# Designing a minibinder for a 2Fe-2S ferredoxin

The target is a 2Fe-2S ferredoxin from Pseudomonadota.

Target sequence: MSRHADDPAALYRCHVFCCVNQREEGHPRGCCADKGSVELREYMKAKAKEMGLKRVRINSSGCLDRCELGPSVVVYPEGVWYRCETKEDVDEVLKTHIRDGGRVRRLMMDAKE

Starting binder sequence: GEEELDEDSAREIRKIFRRAKKRLKKGEDPVAVLDDLLEELAPYDNGYLQQIFRQMKEDAKEKGMDESVLKILLIPLLDAMIEDLEDD

Predicted complex (target, then binder):
């Protein structure tokens, strides 16, 4: 019997998507890359490794239709969307949500209830 | 590498993922592709993949995202999953 069929630990436990969408300079909506999302994603990936987080994949994505609100980060399977503008914001998401199972309410992007 | 992996199951799952990705790139409805993924993976799925795909479907509806945003999330997810199943 294959371990991966019965053991979710053999697959990534969660997927984080960091918007690194790049648009032409001066685009009315801007882009996450111009707001520093590429550097933040690189930092997040390195920090997750330093923290020893297991089965967490930090992925790049295109436009998540939230560029004007700041760099977008979404965590699955929970479906929680964050705006992360600084390394401190990324640290808090990694520690409070991904490691500890909580939420960083001040960073959450809620469309509507 | 993990020599305990079921290579036949991994090949079938990769085929399922590659087929889904091709359909998305052809412009097929991402919700229909997701529904087929959930059905095709049932013999192999331990609930983890279903939770992700169901949550993405729900996010598309609840957060005011159109179906193109769903495609933008699905393609890199499928790429990552295919990479995790490939031999090096």
């Amino acid at each position: 019997m294959s371990r991966h069929a019965d053991d979710p630990a053999a697959l990534y436990r969660c997927h984080v998507f960091c918007c690194v969408n790049q648009r032409e300079e001066g685009h009315p909506r801007g882009c996450c890359a111009d707001k520093g999302s590429v550097e933040l994603r690189e930092y997040m990936k390195a920090k997750a490794k330093e923290m020893g987080l297991k089965r967490v994949r930090i992925n790049s994505s295109g436009c998540l239709d939230r560029c004007e609100l700041g760099p977008s980060v979404v965590v699955y399977p929970e479906g929680v969307w964050y705006r992360c503008e600084t390394k401190e914001d990324v640290d808090e998401v990694l520690k409070t949500h991904i490691r500890d199972g909580g939420r960083v309410r001040r960073l959450m992007m809620d469309a509507k209830e | 590498g993990e020599e305990e992996l079921d290579e036949d199951s991994a090949r079938e799952i990769r085929k399922i993922f590659r087929r889904a990705k091709k359909r998305l790139k052809k412009g097929e409805d991402p919700v229909a592709v997701l529904d087929d993924l959930l059905e095709e993976l049932a013999p192999y799925d331990n609930g983890y993949l279903q939770q992700i795909f169901r949550q993405m479907k729900e996010d598309a509806k609840e957060k005011g995202m159109d179906e193109s945003v769903l495609k933008i999330l699905l393609i890199p997810l499928l790429d990552a999953m295919i990479e995790d199943l490939e031999d090096d």

All structures and binding effects here are computed, and only experiments could confirm them.

## 1. L77→V

Does the binder with L77→V still hold onto the target as well as before?

Prediction: Yes, about as well. On binder helix 4, L77 rests against the target's strand residues H15 and F17. The smaller valine reaches only F17, while binder I52 gains contact with target Y76. A shorter nonpolar side chain seems tolerable here, but the starting design remains the running best.

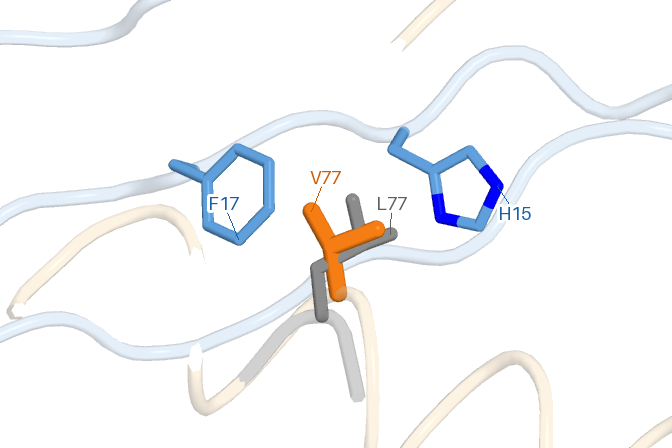
L77→V beside target H15 and F17, with the old side chain in gray, the new one in orange and target residues in blue. The close-ups each come from a single predicted structure, whose polar contacts are dashed; some don't hold up in repeat predictions, and the text doesn't count them.

## 2. E4→I, K63→E, M81→V and D84→Y

If you try E4→I, K63→E, M81→V and D84→Y together, what do you anticipate for binding?

Prediction: A decline. In the running best, K63 lies against target W81, D84 forms a salt bridge with target R57, M81 grazes target H15, and E4 has no lasting contact. The candidate cannot be placed reliably on the target. Reversing one charge and removing a salt-bridge partner may both hurt, but the effects cannot be separated.

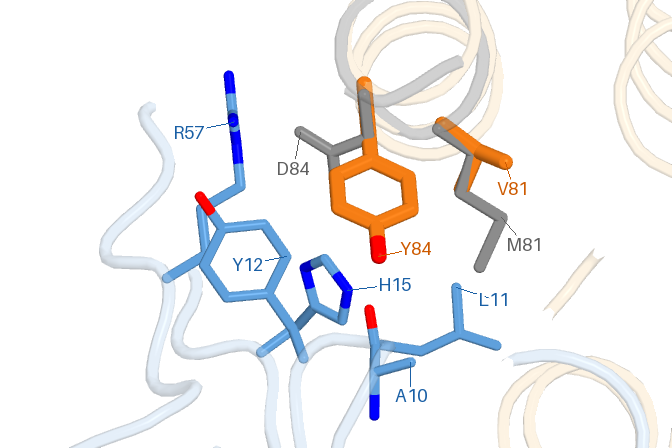
D84→Y and M81→V, overlaid on the earlier pose, near target L11, Y12, H15 and R57.

## 3. Q51→S

Would the binder lose grip on the target with Q51→S?

Prediction: No, its modelled grip stays about the same. Q51, on binder helix 3, sits against target loop residue P77, which the shorter serine only brushes. That contact appears to contribute little, and the running best keeps Q51.

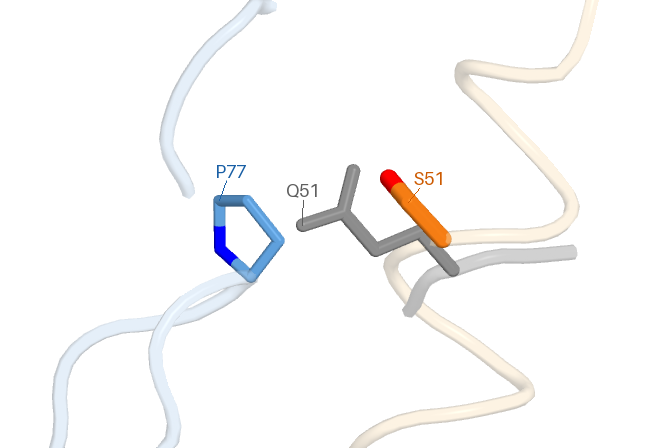
Q51→S beside target P77.

## 4. Y44→V

Which label fits Y44→V: beneficial, detrimental or neutral?

Prediction: Neutral. Neither side chain at this helix 2 position engages the target consistently. Elsewhere, binder I72 gains contact with target S61 and binder L73 loses contact with target Y76, with no evident net effect. The change is not kept.

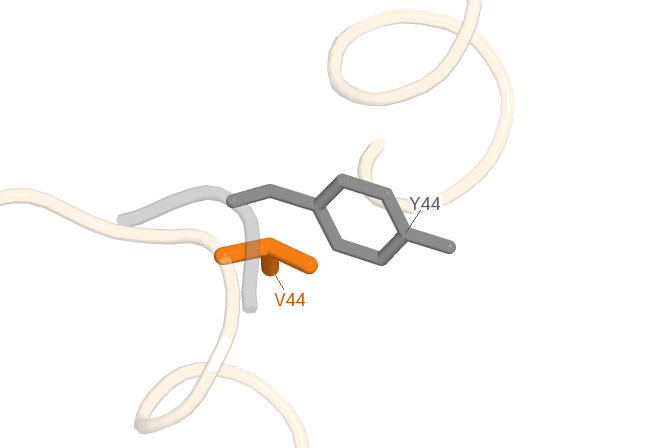
Y44→V, with no target residue near enough to draw.

## 5. L5→Q, D6→E, E62→L and K63→N

With L5→Q, D6→E, E62→L and K63→N, does the binder hold on as well as before?

Prediction: Yes, about as well. On helix 3, the packing of K63 against target W81 gives way to glancing contacts with target R66, W81, A111 and K112. Binder E6 skims target P8 and A9, while positions 5 and 62 stay out of the interface. A new hydrogen bond from binder N46 to target D7 may offset the lighter packing. The running best is unchanged.

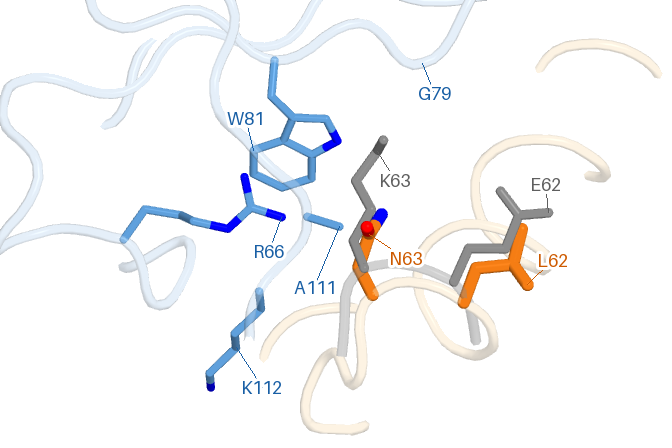
K63→N and E62→L near target R66, W81, A111 and K112.

## 6. L77→K

What would you expect L77→K to do to binding?

Prediction: A decline is expected. Leucine covers target H15 and F17, whereas the lysine candidate has no trustworthy bound arrangement. A likely reason is the cost of drawing a charged group out of water onto this largely nonpolar patch. L77 stays.

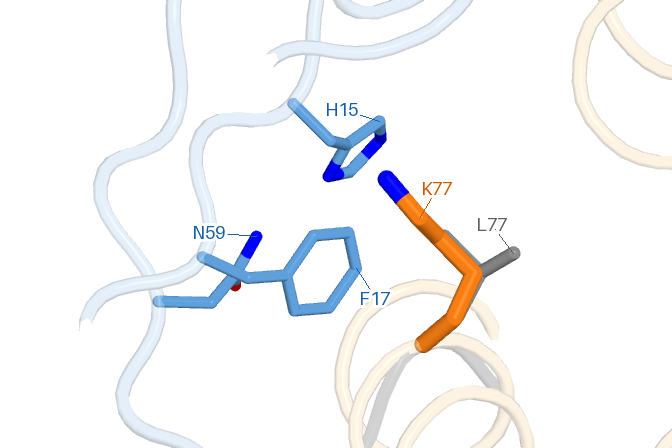
L77→K, overlaid on the earlier pose, near target H15, F17 and N59.

## 7. I52→F and K63→T

If I52→F and K63→T are made together, does the binder lose grip?

Prediction: Yes, its predicted grip loosens. Both positions lie on helix 3, where I52 meets target P77 and K63 meets target W81. The candidate's contacts are too uncertain to read. Phenylalanine could crowd the interface, or threonine could fall short of the tryptophan ring, but neither change is tested alone. Both are dropped.

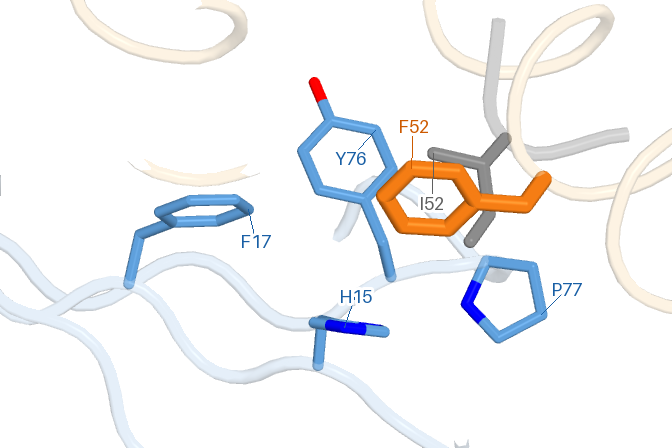
I52→F near target H15, F17, Y76 and P77.

## 8. Q55→E

Is Q55→E beneficial, detrimental or neutral?

Prediction: Detrimental. Q55, on helix 3, nestles against target Y76, P77, E78 and G79, around a turn between strands. No dependable complex emerges with glutamate. The two side chains have nearly the same shape, so repulsion between the new negative charge and target E78 is a plausible cause. Q55 stays.

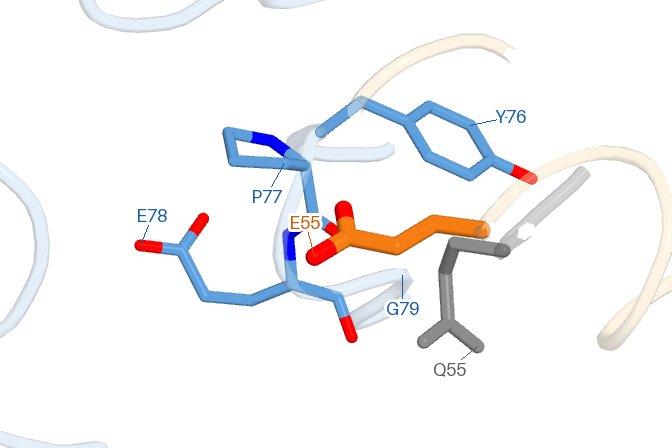
Q55→E, overlaid on the earlier pose, beside target Y76, P77, E78 and G79.

## 9. K63→A

Does the K63→A candidate hold onto the target as well as the running best?

Prediction: No, it is computed to hold on less well. The long hydrocarbon stem of lysine lies against target W81, and with alanine the binder's placement becomes uncertain. A lone methyl group probably cannot replace that packing. The starting design is still the running best.

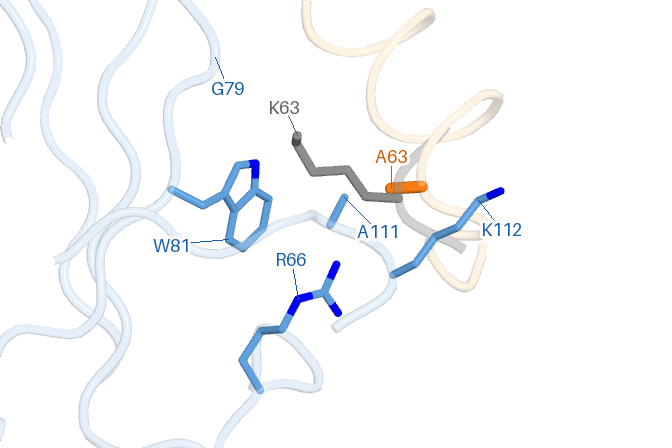
K63→A near target R66, W81 and A111.

## 10. K63→R

If you try K63→R, what outcome for binding do you anticipate?

Prediction: A modelled improvement. Arginine keeps the contact with target W81, adds packing against target A111 and hydrogen-bonds to the backbone of target M109. It preserves the long stem and positive charge, and its broad guanidinium tip seems better able to reach the neighboring target loop. This candidate becomes the running best.

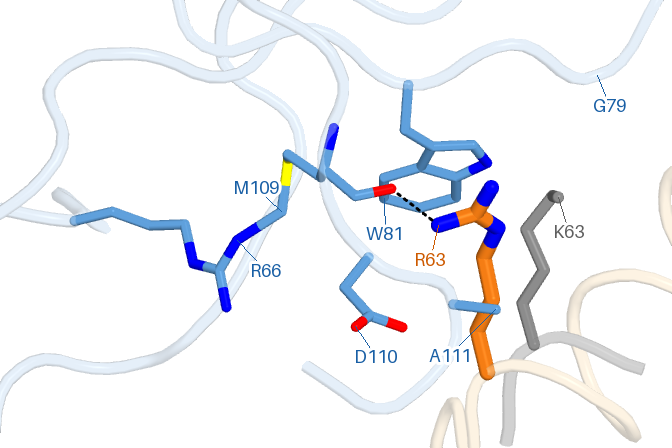
K63→R near target W81, M109, D110 and A111.

## 11. L77→Y

Would L77→Y, added to the binder carrying R63, cost it any grip?

Prediction: Yes, its predicted grip loosens sharply. Leucine fits against target H15 and F17, but the tyrosine candidate settles into no convincing position. The larger ring may be hard to accommodate in this particular binder, though there are no contacts to confirm that. The change is set aside.

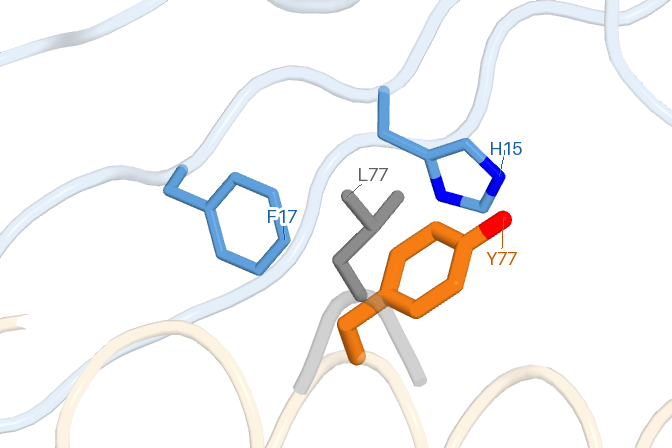
L77→Y beside target H15 and F17.

## 12. Y48→N and L77→E

How would you label Y48→N with L77→E: beneficial, detrimental or neutral?

Prediction: Strongly detrimental. In the running best, loop residue Y48 leans on target Y12, R13 and P77 and hydrogen-bonds to the backbone of the first two, while L77 covers target H15 and F17. The candidate's binding mode is unresolved. A charge at 77 may be unwelcome, as lysine suggests, but losing the Y48 ring could also matter. Neither change is kept.

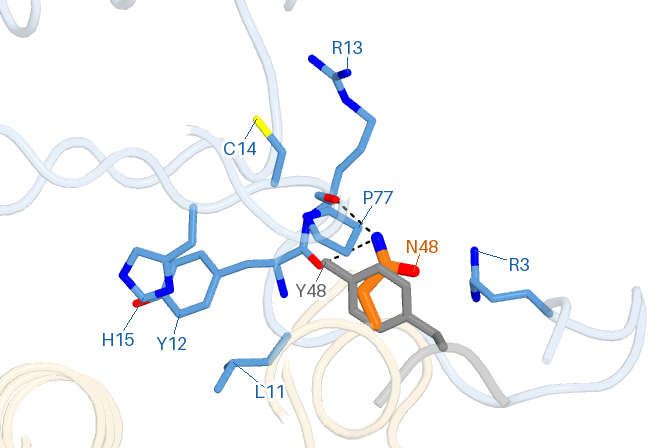
Y48→N near target Y12, R13 and P77.

## 13. I72→N

Does the binder still hold on as well after I72→N?

Prediction: Yes, and it is expected to hold on even better. In the running best, I72 on helix 4 only grazes target S61 and G62. Asparagine settles against G62 and hydrogen-bonds to the backbone of target C63. The exposed backbone of this loop apparently suits a small amide better than a hydrocarbon. N72 joins R63 in the running best.

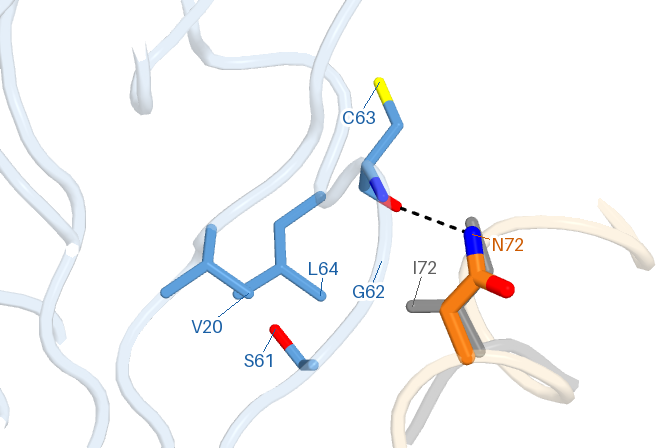
I72→N beside target S61, G62 and C63.

## 14. L77→Y and D88→Q

What do you anticipate for binding if L77→Y and D88→Q are made together?

Prediction: A computed improvement. Y77 lies against target H15 and F17, as leucine does. At the binder's tail, where D88 has no stable partner, Q88 hydrogen-bonds to the backbone of target A9 and touches target L11. Binder I52 gains contact with target H15 and Y76, and binder V69 with target D65. In exchange, binder D84 loses its salt bridge to target R57, and binder Y48 loses its backbone bond to target R13 and its contact with target P77.

Tyrosine fares very poorly in candidate 11, so context evidently matters. Q88, the previously adopted N72, or both may make the difference. Both new changes carry forward.

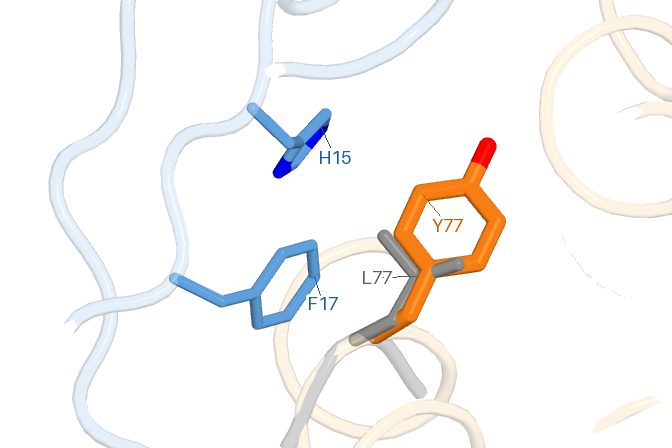
L77→Y with target H15 and F17.

## 15. D59→G

If D59→G is made, does the binder lose grip on the target?

Prediction: Yes, its modelled grip loosens greatly. D59, on helix 3, hydrogen-bonds to target Y76 and W81, while glycine makes no lasting contact. Binder I52 also loses target H15, and binder D84 loses target L11 and Y12. The carboxylate looks like an anchor, and flexible glycine may also unsettle the helix. D59 stays.

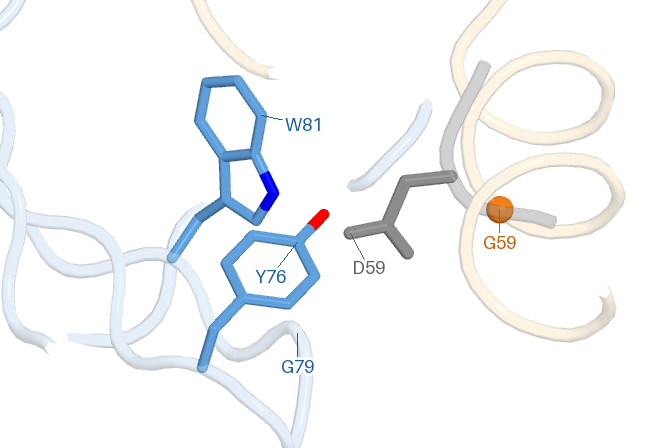
D59→G near target Y76, G79 and W81.

## 16. A42→V, I52→S, M81→L and D84→E

Taken together, are A42→V, I52→S, M81→L and D84→E beneficial, detrimental or neutral?

Prediction: Beneficial. On helix 4, E84 keeps the hydrogen bond that aspartate makes to the backbone of target Y12 and adds one to target H15. L81 brushes target L11 as well as H15, and binder L49 and L85 now also meet L11. S52 keeps target P77 but gives up H15 and Y76, while position 42 on helix 2 remains outside the interface. Binder D59 loses its bond to target W81, and binder L73 its contact with target L64.

The longer reach of glutamate and the packing around target L11 may outweigh the losses, but no single change can be credited. All four enter the running best.

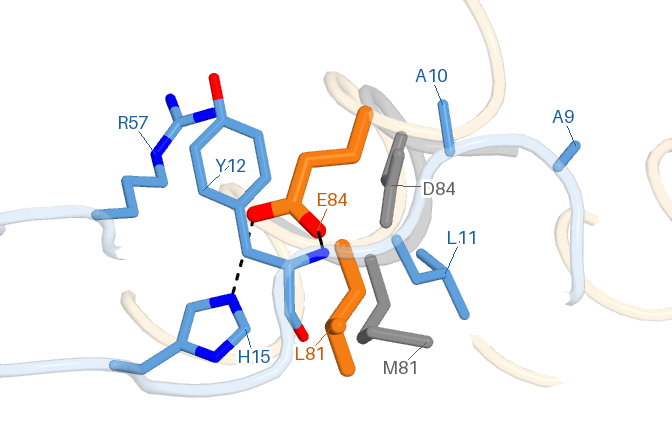
D84→E and M81→L near target L11, Y12, H15 and R57.

## 17. E2→F, Q55→T, R63→K and P76→T

Does a candidate with E2→F, Q55→T, R63→K and P76→T hold on as well as before?

Prediction: No, it is predicted to hold on far less well. K63 retains none of arginine's contacts with target R66, W81, M109 and A111. T55 keeps target Y76 and bonds to the backbone of target P77, but loses E78 and G79. On helix 4, T76 keeps target F17 but loses S61, and binder N72 lets go of target G62 and C63. Loop position 2 gains contact with target L11, which apparently cannot repay such scattered losses. The blame cannot be assigned to one change, and none is kept.

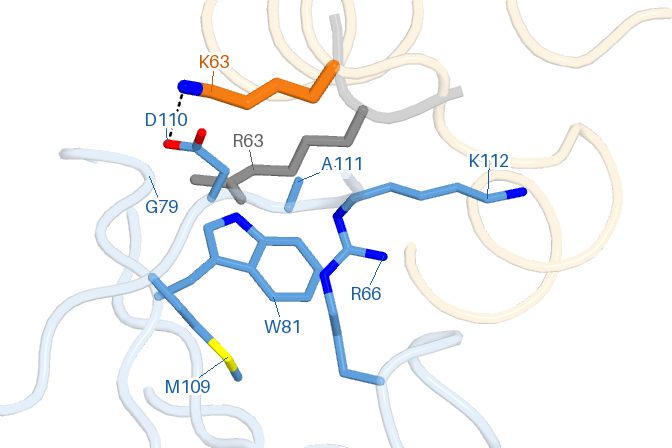
R63→K near target R66, W81, M109 and A111.

## 18. D59→S

If you try D59→S, what do you expect for binding?

Prediction: A large computed decline. D59 hydrogen-bonds to target Y76 and rests against it, whereas serine only skims target Y76, G79 and W81. Binder Q55 loses target G79, although binder L5 gains target L11. Serine is polar but probably lacks the reach or charge needed here, in keeping with the glycine result. The running best stands.

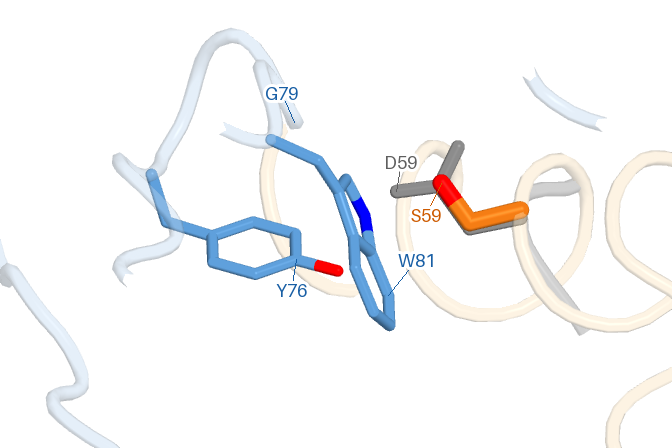
D59→S near target Y76, G79 and W81.

## What this target wants from a binder

Candidate 16 is the overall best, and is predicted to bind far better than the starting design. It carries A42→V, I52→S, K63→R, I72→N, L77→Y, M81→L, D84→E and D88→Q.

Final binder sequence: GEEELDEDSAREIRKIFRRAKKRLKKGEDPVAVLDDLLEELVPYDNGYLQQSFRQMKEDAKERGMDESVLKNLLIPYLDALIEELEDQ

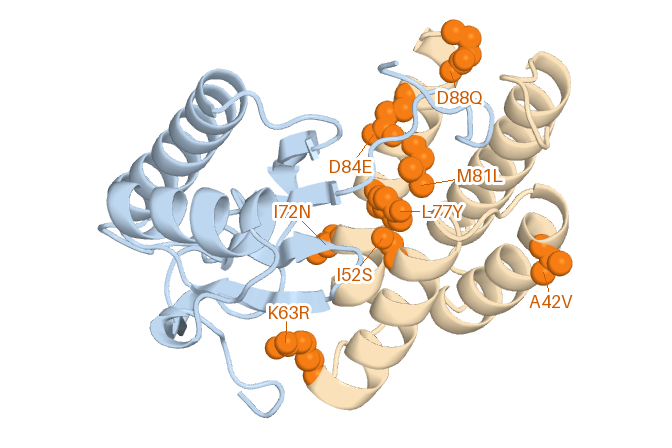
The final complex, with the target in pale blue, the binder in pale orange and side chains that differ from the start as orange spheres.

The predictions favor a binder that lays helices 3 and 4 across the target's strands, with M56, L73, P76 and Y77 covering the patch formed by target H15, F17 and Y76. Around that patch, single changes support four polar choices: aspartate at 59 to bond with target Y76, arginine at 63 to span target W81 and the M109 backbone, asparagine at 72 for the backbone of target C63, and uncharged glutamine at 55 beside target E78. Binder E84 and Q88 extend the interface along target A9 to H15, though their support comes only from combined changes. Binder positions 44 and 51 tolerate the smaller residues tried.

The predictions disfavor shortening binder D59, trimming position 63 to alanine, placing a negative charge at 55, or putting a charged side chain at 77. Leucine and valine serve about equally at 77 in the starting design, while tyrosine is favored only in a binder that also carries N72 and Q88.